# Side-chain replacements in an antibody Fv against a Tse2 toxin domain

The target is a Tse2 ADP-ribosyltransferase toxin domain-containing protein from Polyangiaceae.

Target sequence: MSASSPKMYRAMIPQPSSTSTPLIPAVGTDGNKLGVRVPPHPRADVHPDSSGNVGPIGEGLSVAPSLRKLPQVLVPERLRDKRPGARGSNTLQVFCLGEGAFVRAPVGDSLELFPTSSSHGVIQPIRTTPVEEYQQHLAATQTLWTVDET

Starting Fv, numbered sequentially along each chain: VH: QVQLQESGPGLVKPSETLSLTCTVSGGSDDNFPTADGWIRQPPGKGLEWIGSIFPGERTFYNPSLKSRVTISVDTSKNQFSLKMNSMTAADTAVYYCARASRRYDGDDFYTPYYYFAYWGQGTLVTVSS VL: QSALTQPPSVSGAPGQRVAISCTGSSANLGGAYYIHWYQQLPRTAPKLLIYGNSKRASGVPDRFSGSQSGTSASLVITGLQPEDEADYFCQSYVLSTREFVFGTGTKVTVL

This is the structural model for those sequences.
Amino acid sequence: MSASSPKMYRAMIPQPSSTSTPLIPAVGTDGNKLGVRVPPHPRADVHPDSSGNVGPIGEGLSVAPSLRKLPQVLVPERLRDKRPGARGSNTLQVFCLGEGAFVRAPVGDSLELFPTSSSHGVIQPIRTTPVEEYQQHLAATQTLWTVDET
Amino acid sequence: QVQLQESGPGLVKPSETLSLTCTVSGGSDDNFPTADGWIRQPPGKGLEWIGSIFPGERTFYNPSLKSRVTISVDTSKNQFSLKMNSMTAADTAVYYCARASRRYDGDDFYTPYYYFAYWGQGTLVTVSS
Amino acid sequence: QSALTQPPSVSGAPGQRVAISCTGSSANLGGAYYIHWYQQLPRTAPKLLIYGNSKRASGVPDRFSGSQSGTSASLVITGLQPEDEADYFCQSYVLSTREFVFGTGTKVTVL
């Protein structure tokens, strides 16, 4: 199986794990979890249309191409040697998914990376999709994320 | 760099449909698709957003105009178009096409904002019998 | 769609400071509030001046500055020059509806 997904970074709270399980991101709709905020949240990441659908318009789950491209407020303070000025909560972990170039490309069958700048992109649905289904597709990537704080 | 040019008739009869096309040429180092839009300005007045088309051909319109506006894209020609039905004298204006840029602020990584970074020269459309 | 509110006009002598306000309603903002500014010289298309409340577009002199507090934003021109005589528009983006909202416009006159 090729690692065709783009390499993407996001600071997220880890799910509480058993003693032998690698850390994985907590699923949820807070801004520091694996999922998107929706209305009525004042800073919603996506806004469903009148039929309850989202994407693909360049809005979705925010990611960066590298740890150094994450905002200083999101990188744990303990990582200042790798991200100068890091001042984020030490409860966060920097998760990574994929190995490919940071370009528009599939993330599994239902999602894609959509770069919005040289330092930011979103994981969005590849087609107009019910918002609940989109949340489920994001959550299904949970075990594909690994901690990469190098 | 990115250049936009409006084309279409400068005169439209009342009750008829306006049809304008915007041709996009040039490129930039940051080739990140965003939204393209139409904005109009009646003589001596302010700017009014008509509508925009986003990636995936998703369209959004000014609520006051939505019932008579259609925006579409032809990617093979690098063009997007405006159709506006039922034109009246109140629709006489300079019509601009524009391309938005999208940013996620450095300290607010998750909240996008959009602004029109590139504008066409504008084309005057007069509605007269 | 309701416009953002700007004063119709402001004026100043060369070298002076002028400020232009831009005020949204709570209905137009939905949370985060980012204001962009455009300069429109006579008989020309609008040109981006300030984006993201305070960032200057390429080539814009540092005598132009922007700021935002609450539901209000301000464009300040210091060291006013004759070529600054133009119309100025603010613009917001309503994330919940994907609407682009322009301000009513302000004519700057250099005396």

All structures and binding changes described here are computed predictions, not measurements.

## CDR-H3 and the surrounding loops

Round 1. If heavy-chain F109W and P112R are engineered into CDR-H3, the target is predicted to find the binder a far looser partner. Originally, F109 packs against target S62, V63, A64, L70, P71, L74 and H120, with a backbone hydrogen bond to H120, while P112 grazes target E59. The variant yields no reliable pose, so its contacts cannot be read. The starting design remains the parent sequence.

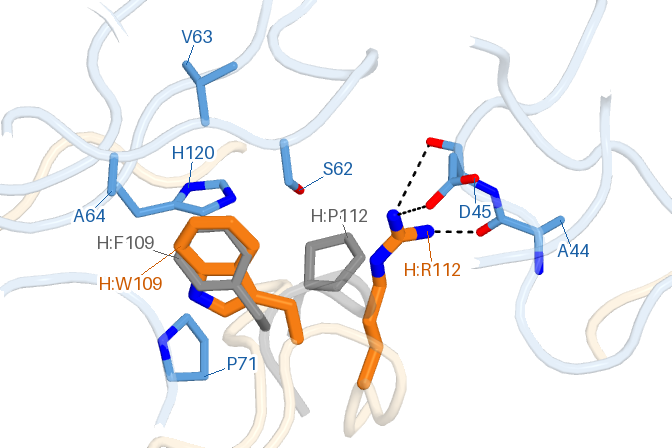
Heavy-chain F109W and P112R near target A44, D45, S62 and H120, with old side chains gray, new ones orange and target residues blue. Here and below, any dashes link polar atoms that lie close in one sampled model; the text counts only contacts that most of the models share.

Round 2. As a result of heavy-chain F32L, F54Y and R102D with light-chain G30S, predicted affinity decreases sharply. In the parent sequence, heavy-chain F32 in CDR-H1 covers target P115, T116 and S117, and heavy-chain R102 also meets T116; the other sites make little or no contact. No dependable pose emerges to single out a cause, and the set is dropped.

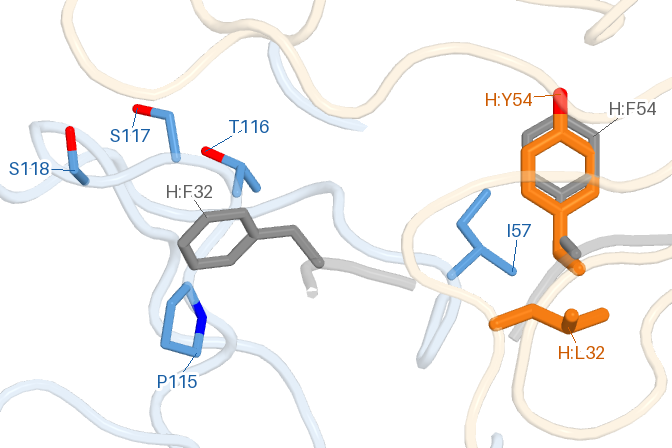
Heavy-chain F32L and F54Y, overlaid on the parent pose, near target I57 and P115 to S118.

Round 3. With heavy-chain F109W alone, the modelled hold on the target loosens greatly. Tryptophan touches the same target residues as phenylalanine, but the backbone hydrogen bond to target H120 disappears. The larger ring may sit awkwardly in this background, although the contacts hardly explain so large a loss. The parent sequence keeps F109.

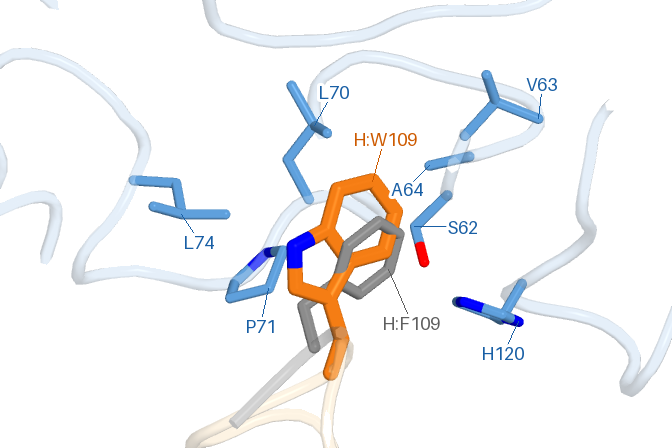
Heavy-chain F109W among target S62, V63, A64, L70, P71, L74 and H120.

Round 4. Given heavy-chain F32M, G106E and Y114T with light-chain G31L, the binder is expected to be a much looser partner. Of these sites, only heavy-chain F32 has substantial contacts, along target P115 to S117. Flexible methionine may be a poor substitute for its flat ring, but the pose is too uncertain to tell. None is kept.

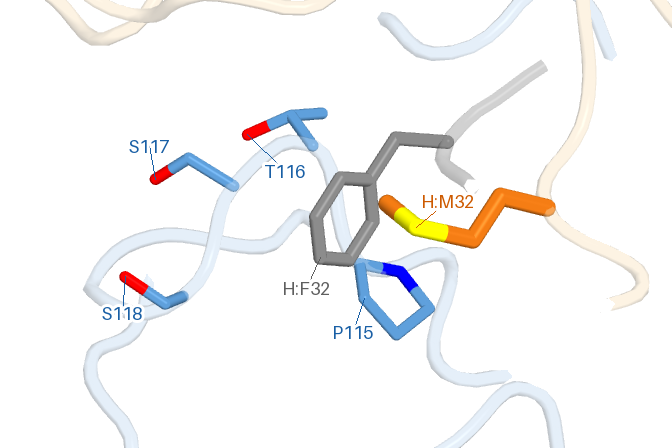
Heavy-chain F32M, overlaid on the parent pose, beside target P115 to S118.

Round 5. As a result of heavy-chain Y110S and P112R, computed affinity falls steeply. The original Y110 lies against target R10, G31, S62 and L74 and hydrogen-bonds to the backbone of target G31. Serine is probably too short to span that surface, though no trustworthy pose separates the replacements. Both are discarded.

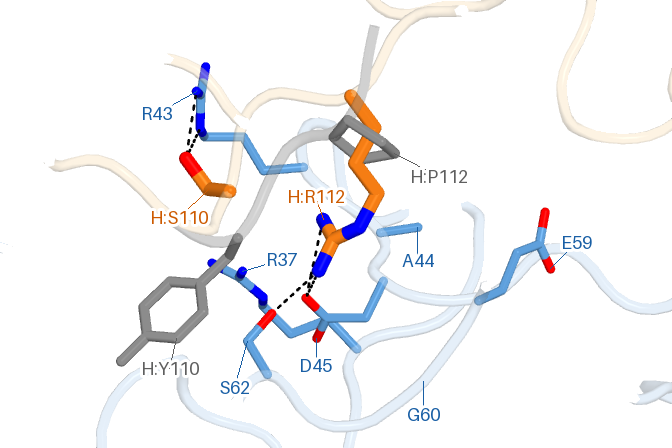
Heavy-chain Y110S and P112R near target R37, R43, D45, E59 and S62.

Round 6. With heavy-chain G56Y, G106Y and Y110F and light-chain Y93R, the predicted hold loosens markedly. The new heavy-chain Y56 and Y106 hydrogen-bond to target R104 and S117, respectively. However, heavy-chain F110 lacks the bond to target G31, the pose shifts, and heavy-chain F109 leaves target S62, V63 and A64. Added peripheral bonds apparently fail to offset the displaced ring, and the parent sequence stands.

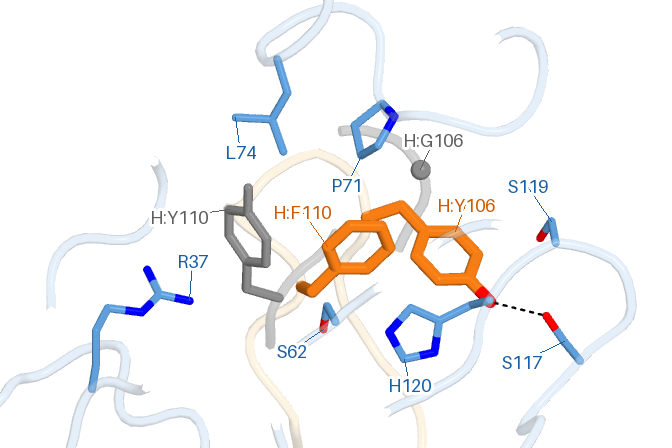
Heavy-chain Y110F and G106Y near target S62, P71, L74, S117 and H120.

## Heavy-chain loops along the target strands and E59

Round 7. If heavy-chain F32Y, F54Y, P55N and F109W are introduced, the target is predicted to find the binder a tighter partner. Y32 preserves the packing along target P115 to S117 and adds a hydrogen bond to the target S118 backbone. In CDR-H2, Y54 now reaches target I57, while N55 gives up I57, keeps target F114 and bonds to the target P56 backbone. W109 occupies the former phenylalanine site, and heavy-chain Y110 loses its packing with target R10, G31 and S62.

Since F109W alone is unfavorable, its companions probably compensate for it or help seat it, but none can be credited individually. This variant becomes the parent sequence.

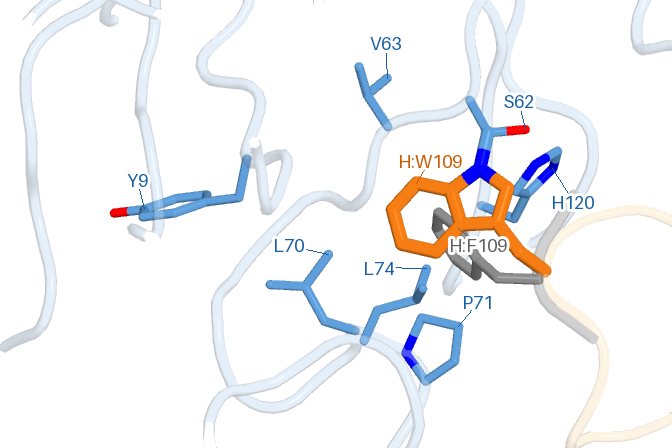
Heavy-chain F109W among target S62, V63, L70, P71, L74 and H120.

Round 8. As a result of heavy-chain P112R, predicted affinity increases. Proline makes no lasting contact here, whereas arginine forms a salt bridge with target E59 and hydrogen-bonds to the backbone of target A44 and D45. Its long, positive side chain appears to suit this cluster of oxygen atoms, even though heavy-chain R102 loses a bond to the target G58 backbone. The losses in rounds 1 and 5 may therefore reflect the accompanying replacements or the earlier background. R112 is carried forward.

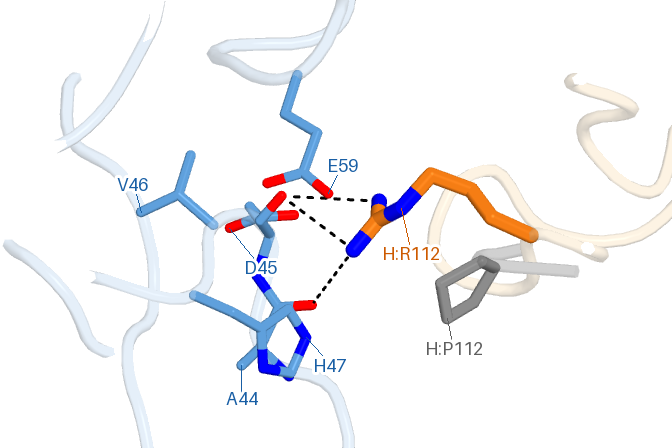
Heavy-chain P112R beside target A44, D45, V46, H47 and E59.

## The light-chain edge and the target loop around I57

Round 9. With heavy-chain Y32F and Y54K and light-chain L95F and S96T, the modelled hold loosens drastically. The heavy-chain replacements remove the hydroxyl available to target S118 and the ring that meets target I57. The CDR-L3 replacements alter side chains near target H47 to D49. No convincing pose is available to apportion the loss, and the set is rejected.

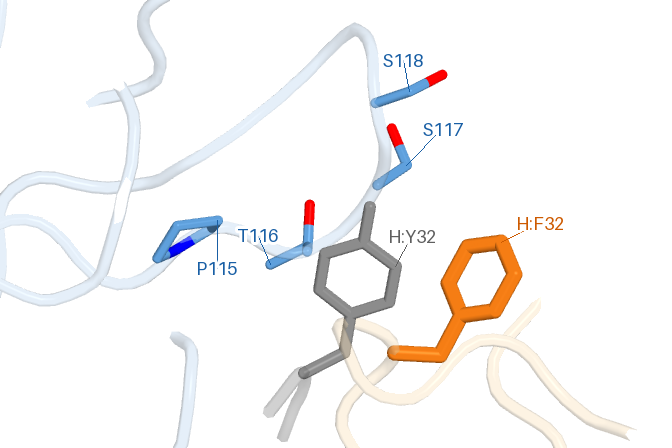
Heavy-chain Y32F beside target P115 to S118.

Round 10. If light-chain G31D is placed in CDR-L1, the target is expected to find the binder an essentially unchanged partner. Glycine has no persistent contact and aspartate only brushes target H47, suggesting a peripheral position. The parent sequence retains glycine.

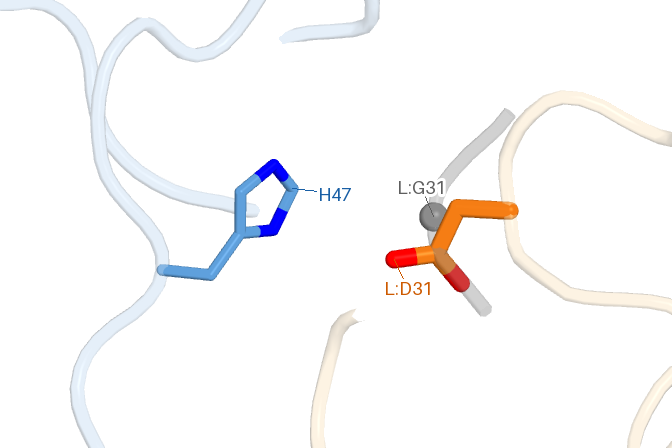
Light-chain G31D near target H47.

Round 11. As a result of heavy-chain R102L and light-chain S96I, computed affinity increases. Heavy-chain L102 gives up the arginine's hydrogen bond to the target I57 backbone and only skims target I57 and T116. Light-chain I96 packs against target D49, which serine merely grazes. The added nonpolar surface may help, but the replacements are not tested separately. Both enter the parent sequence.

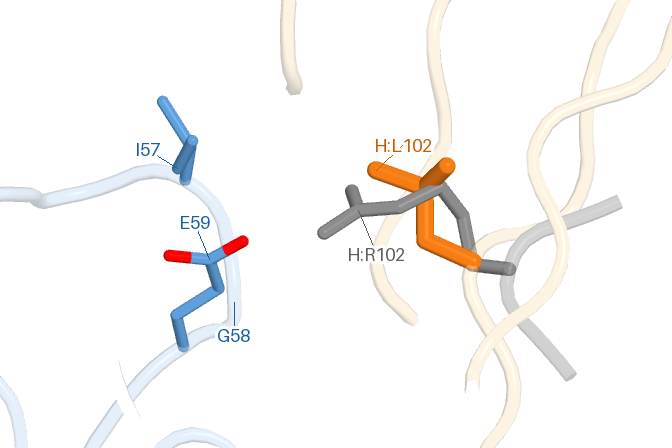
Heavy-chain R102L near target I57, G58 and E59.

Round 12. With light-chain K55E and R98H, the predicted hold is about the same. Light-chain position 55, in CDR-L2, stays off the target. Light-chain H98 keeps the bond to the target H47 backbone but loses the packing with target I57 and the salt bridge to target E59. Other contacts rearrange, and new bonds from heavy-chain N55 and E57 to the backbone of target P56 and T128 may compensate. Neither replacement is adopted.

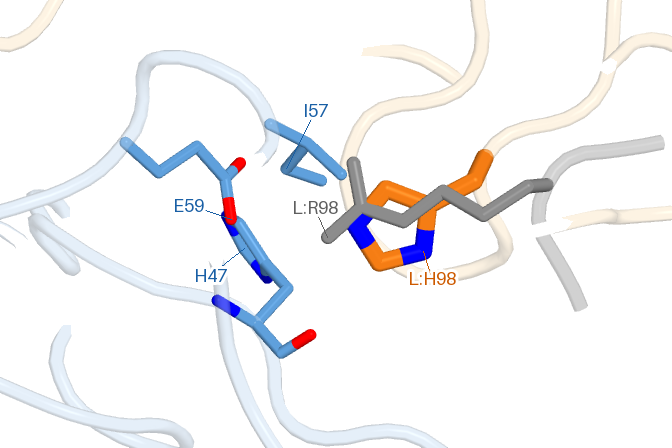
Light-chain R98H near target H47, I57 and E59.

## Heavy-chain positions around target F114, T116 and H120

Round 13. If heavy-chain L102I and Y104A are introduced, the target is predicted to find the binder a looser partner. I102 makes the same marginal contacts as leucine. A104 still meets target H120 but loses the tyrosine's packing with target T116 and V122 and its bond to the target G58 backbone. Heavy-chain R112 also loses its backbone bonds to target A44 and D45. The missing ring, which may brace CDR-H3, is the likelier cause, and the pair is dropped.

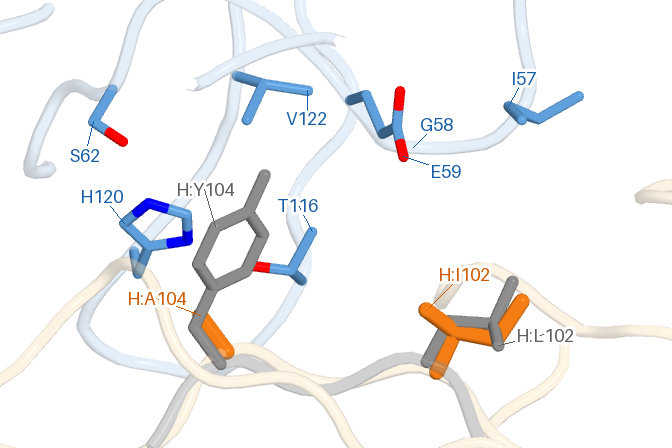
Heavy-chain Y104A and L102I near target I57, G58, T116, H120 and V122.

Round 14. As a result of heavy-chain N55V and L102P, modelled affinity decreases. V55 meets target F114 as asparagine does, while P102 withdraws from the target. Heavy-chain E57 loses its salt bridge to target R104, although heavy-chain D108 gains one to target R43. Proline may strain the loop, but the contacts give no clear explanation. The parent sequence is retained.

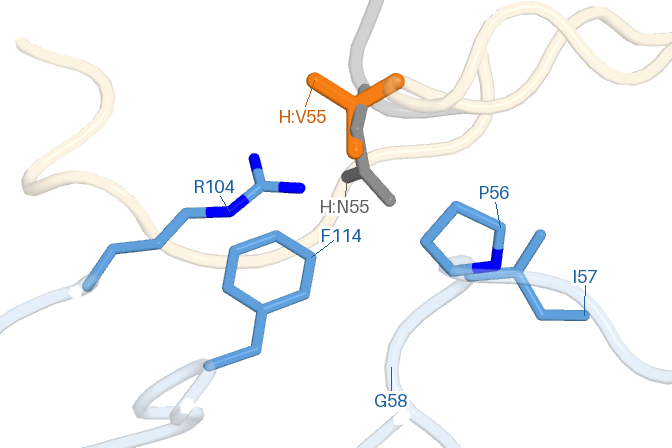
Heavy-chain N55V near target P56, I57, R104 and F114.

Round 15. With heavy-chain T111K, the expected hold is essentially unchanged. Neither side chain engages the target steadily, so the added charge seems to have no partner. Light-chain I96 loses contact with target D49 at no evident cost, which cautions against crediting that contact for round 11. Threonine stays.

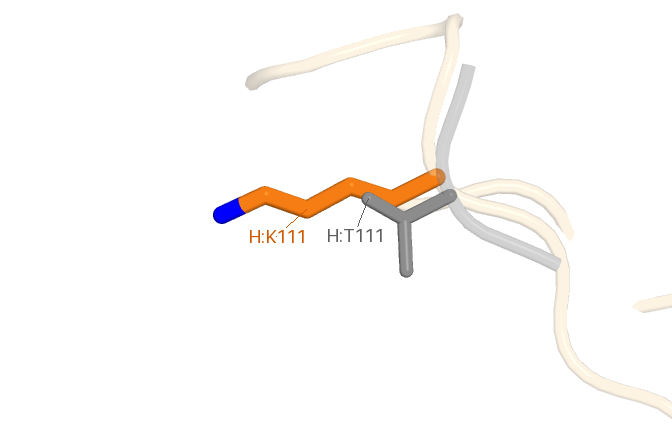
Heavy-chain T111K, with no target residue close enough to be drawn.

Round 16. Given heavy-chain Y32R, F60Y, L102V and W109Y, the binder is predicted to be a looser partner. R32 retains only target T116, and Y60 and V102 lose marginal contacts. Y109 keeps target L74 but leaves the rest of the tryptophan site for target R37, R43 and V73. Its hydroxyl may suit the largely nonpolar site poorly, though the effect is not isolated. None is carried forward.

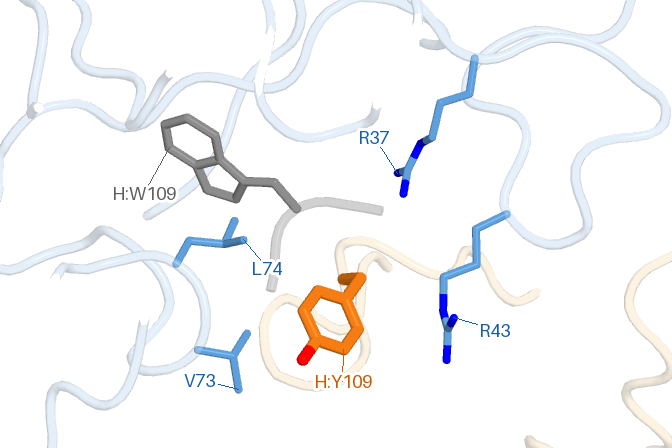
Heavy-chain W109Y, with the old binder overlaid on the new pose, near target R37, R43, V73 and L74.

Round 17. As a result of heavy-chain P33Y, Y54P and R103F with light-chain R98M, computed affinity decreases sharply. Heavy-chain Y33 reaches target I57 but abandons the proline's contacts with target F114 and T116. Heavy-chain P54 only grazes target I57, and heavy-chain F103 makes no steady contact. Uncharged light-chain M98 cannot form the salt bridge to target E59. The pose shifts, breaking the salt bridges from heavy-chain E57 and R58 to target R104 and D49, respectively. The loss probably reflects this broad disruption, and the set is discarded.

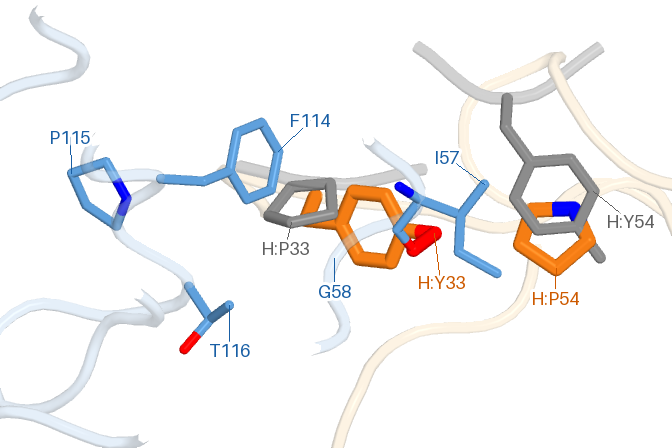
Heavy-chain P33Y and Y54P near target I57, G58, F114, P115 and T116.

## The interface as a whole

The best design comes from round 11 and is predicted to bind far better than the starting Fv, with a confidently modelled interface. It carries heavy-chain F32Y, F54Y, P55N, R102L, F109W and P112R, and light-chain S96I.

Final sequence: VH: QVQLQESGPGLVKPSETLSLTCTVSGGSDDNYPTADGWIRQPPGKGLEWIGSIYNGERTFYNPSLKSRVTISVDTSKNQFSLKMNSMTAADTAVYYCARASLRYDGDDWYTRYYYFAYWGQGTLVTVSS VL: QSALTQPPSVSGAPGQRVAISCTGSSANLGGAYYIHWYQQLPRTAPKLLIYGNSKRASGVPDRFSGSQSGTSASLVITGLQPEDEADYFCQSYVLITREFVFGTGTKVTVL

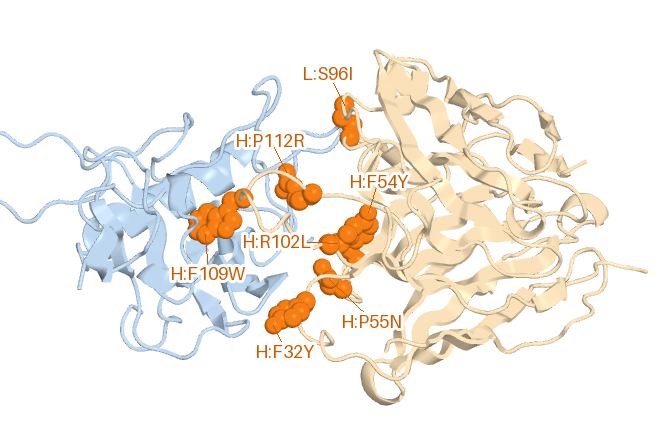
The final complex, with the target pale blue, the binder pale orange and side chains that differ from the start as orange spheres.

The predictions favor aromatic side chains at the center of this interface. Heavy-chain position 109 calls for a hydrophobic ring against target S62 to A64, L70, P71, L74 and H120, with tryptophan favored only alongside other replacements. Heavy-chain Y104 spans target G58, T116, H120 and V122. Heavy-chain Y32 and compact P33 together cover target F114 to S118, and heavy-chain Y54 meets target I57.

Around these rings, the models favor complementary charge. Heavy-chain R112, facing target E59 and the A44–D45 backbone, is the only replacement that improves predicted binding when made singly. Heavy-chain E57 and R58 pair with target R104 and D49, while light-chain R98 appears more replaceable. Heavy-chain L102 and light-chain I96 are favored as a pair.

The predictions discourage combinations that remove the rings at heavy-chain positions 32, 54, 104 or 110, or that draw heavy-chain residue 109 out of its site. Charges added where no partner is in reach bring no predicted gain.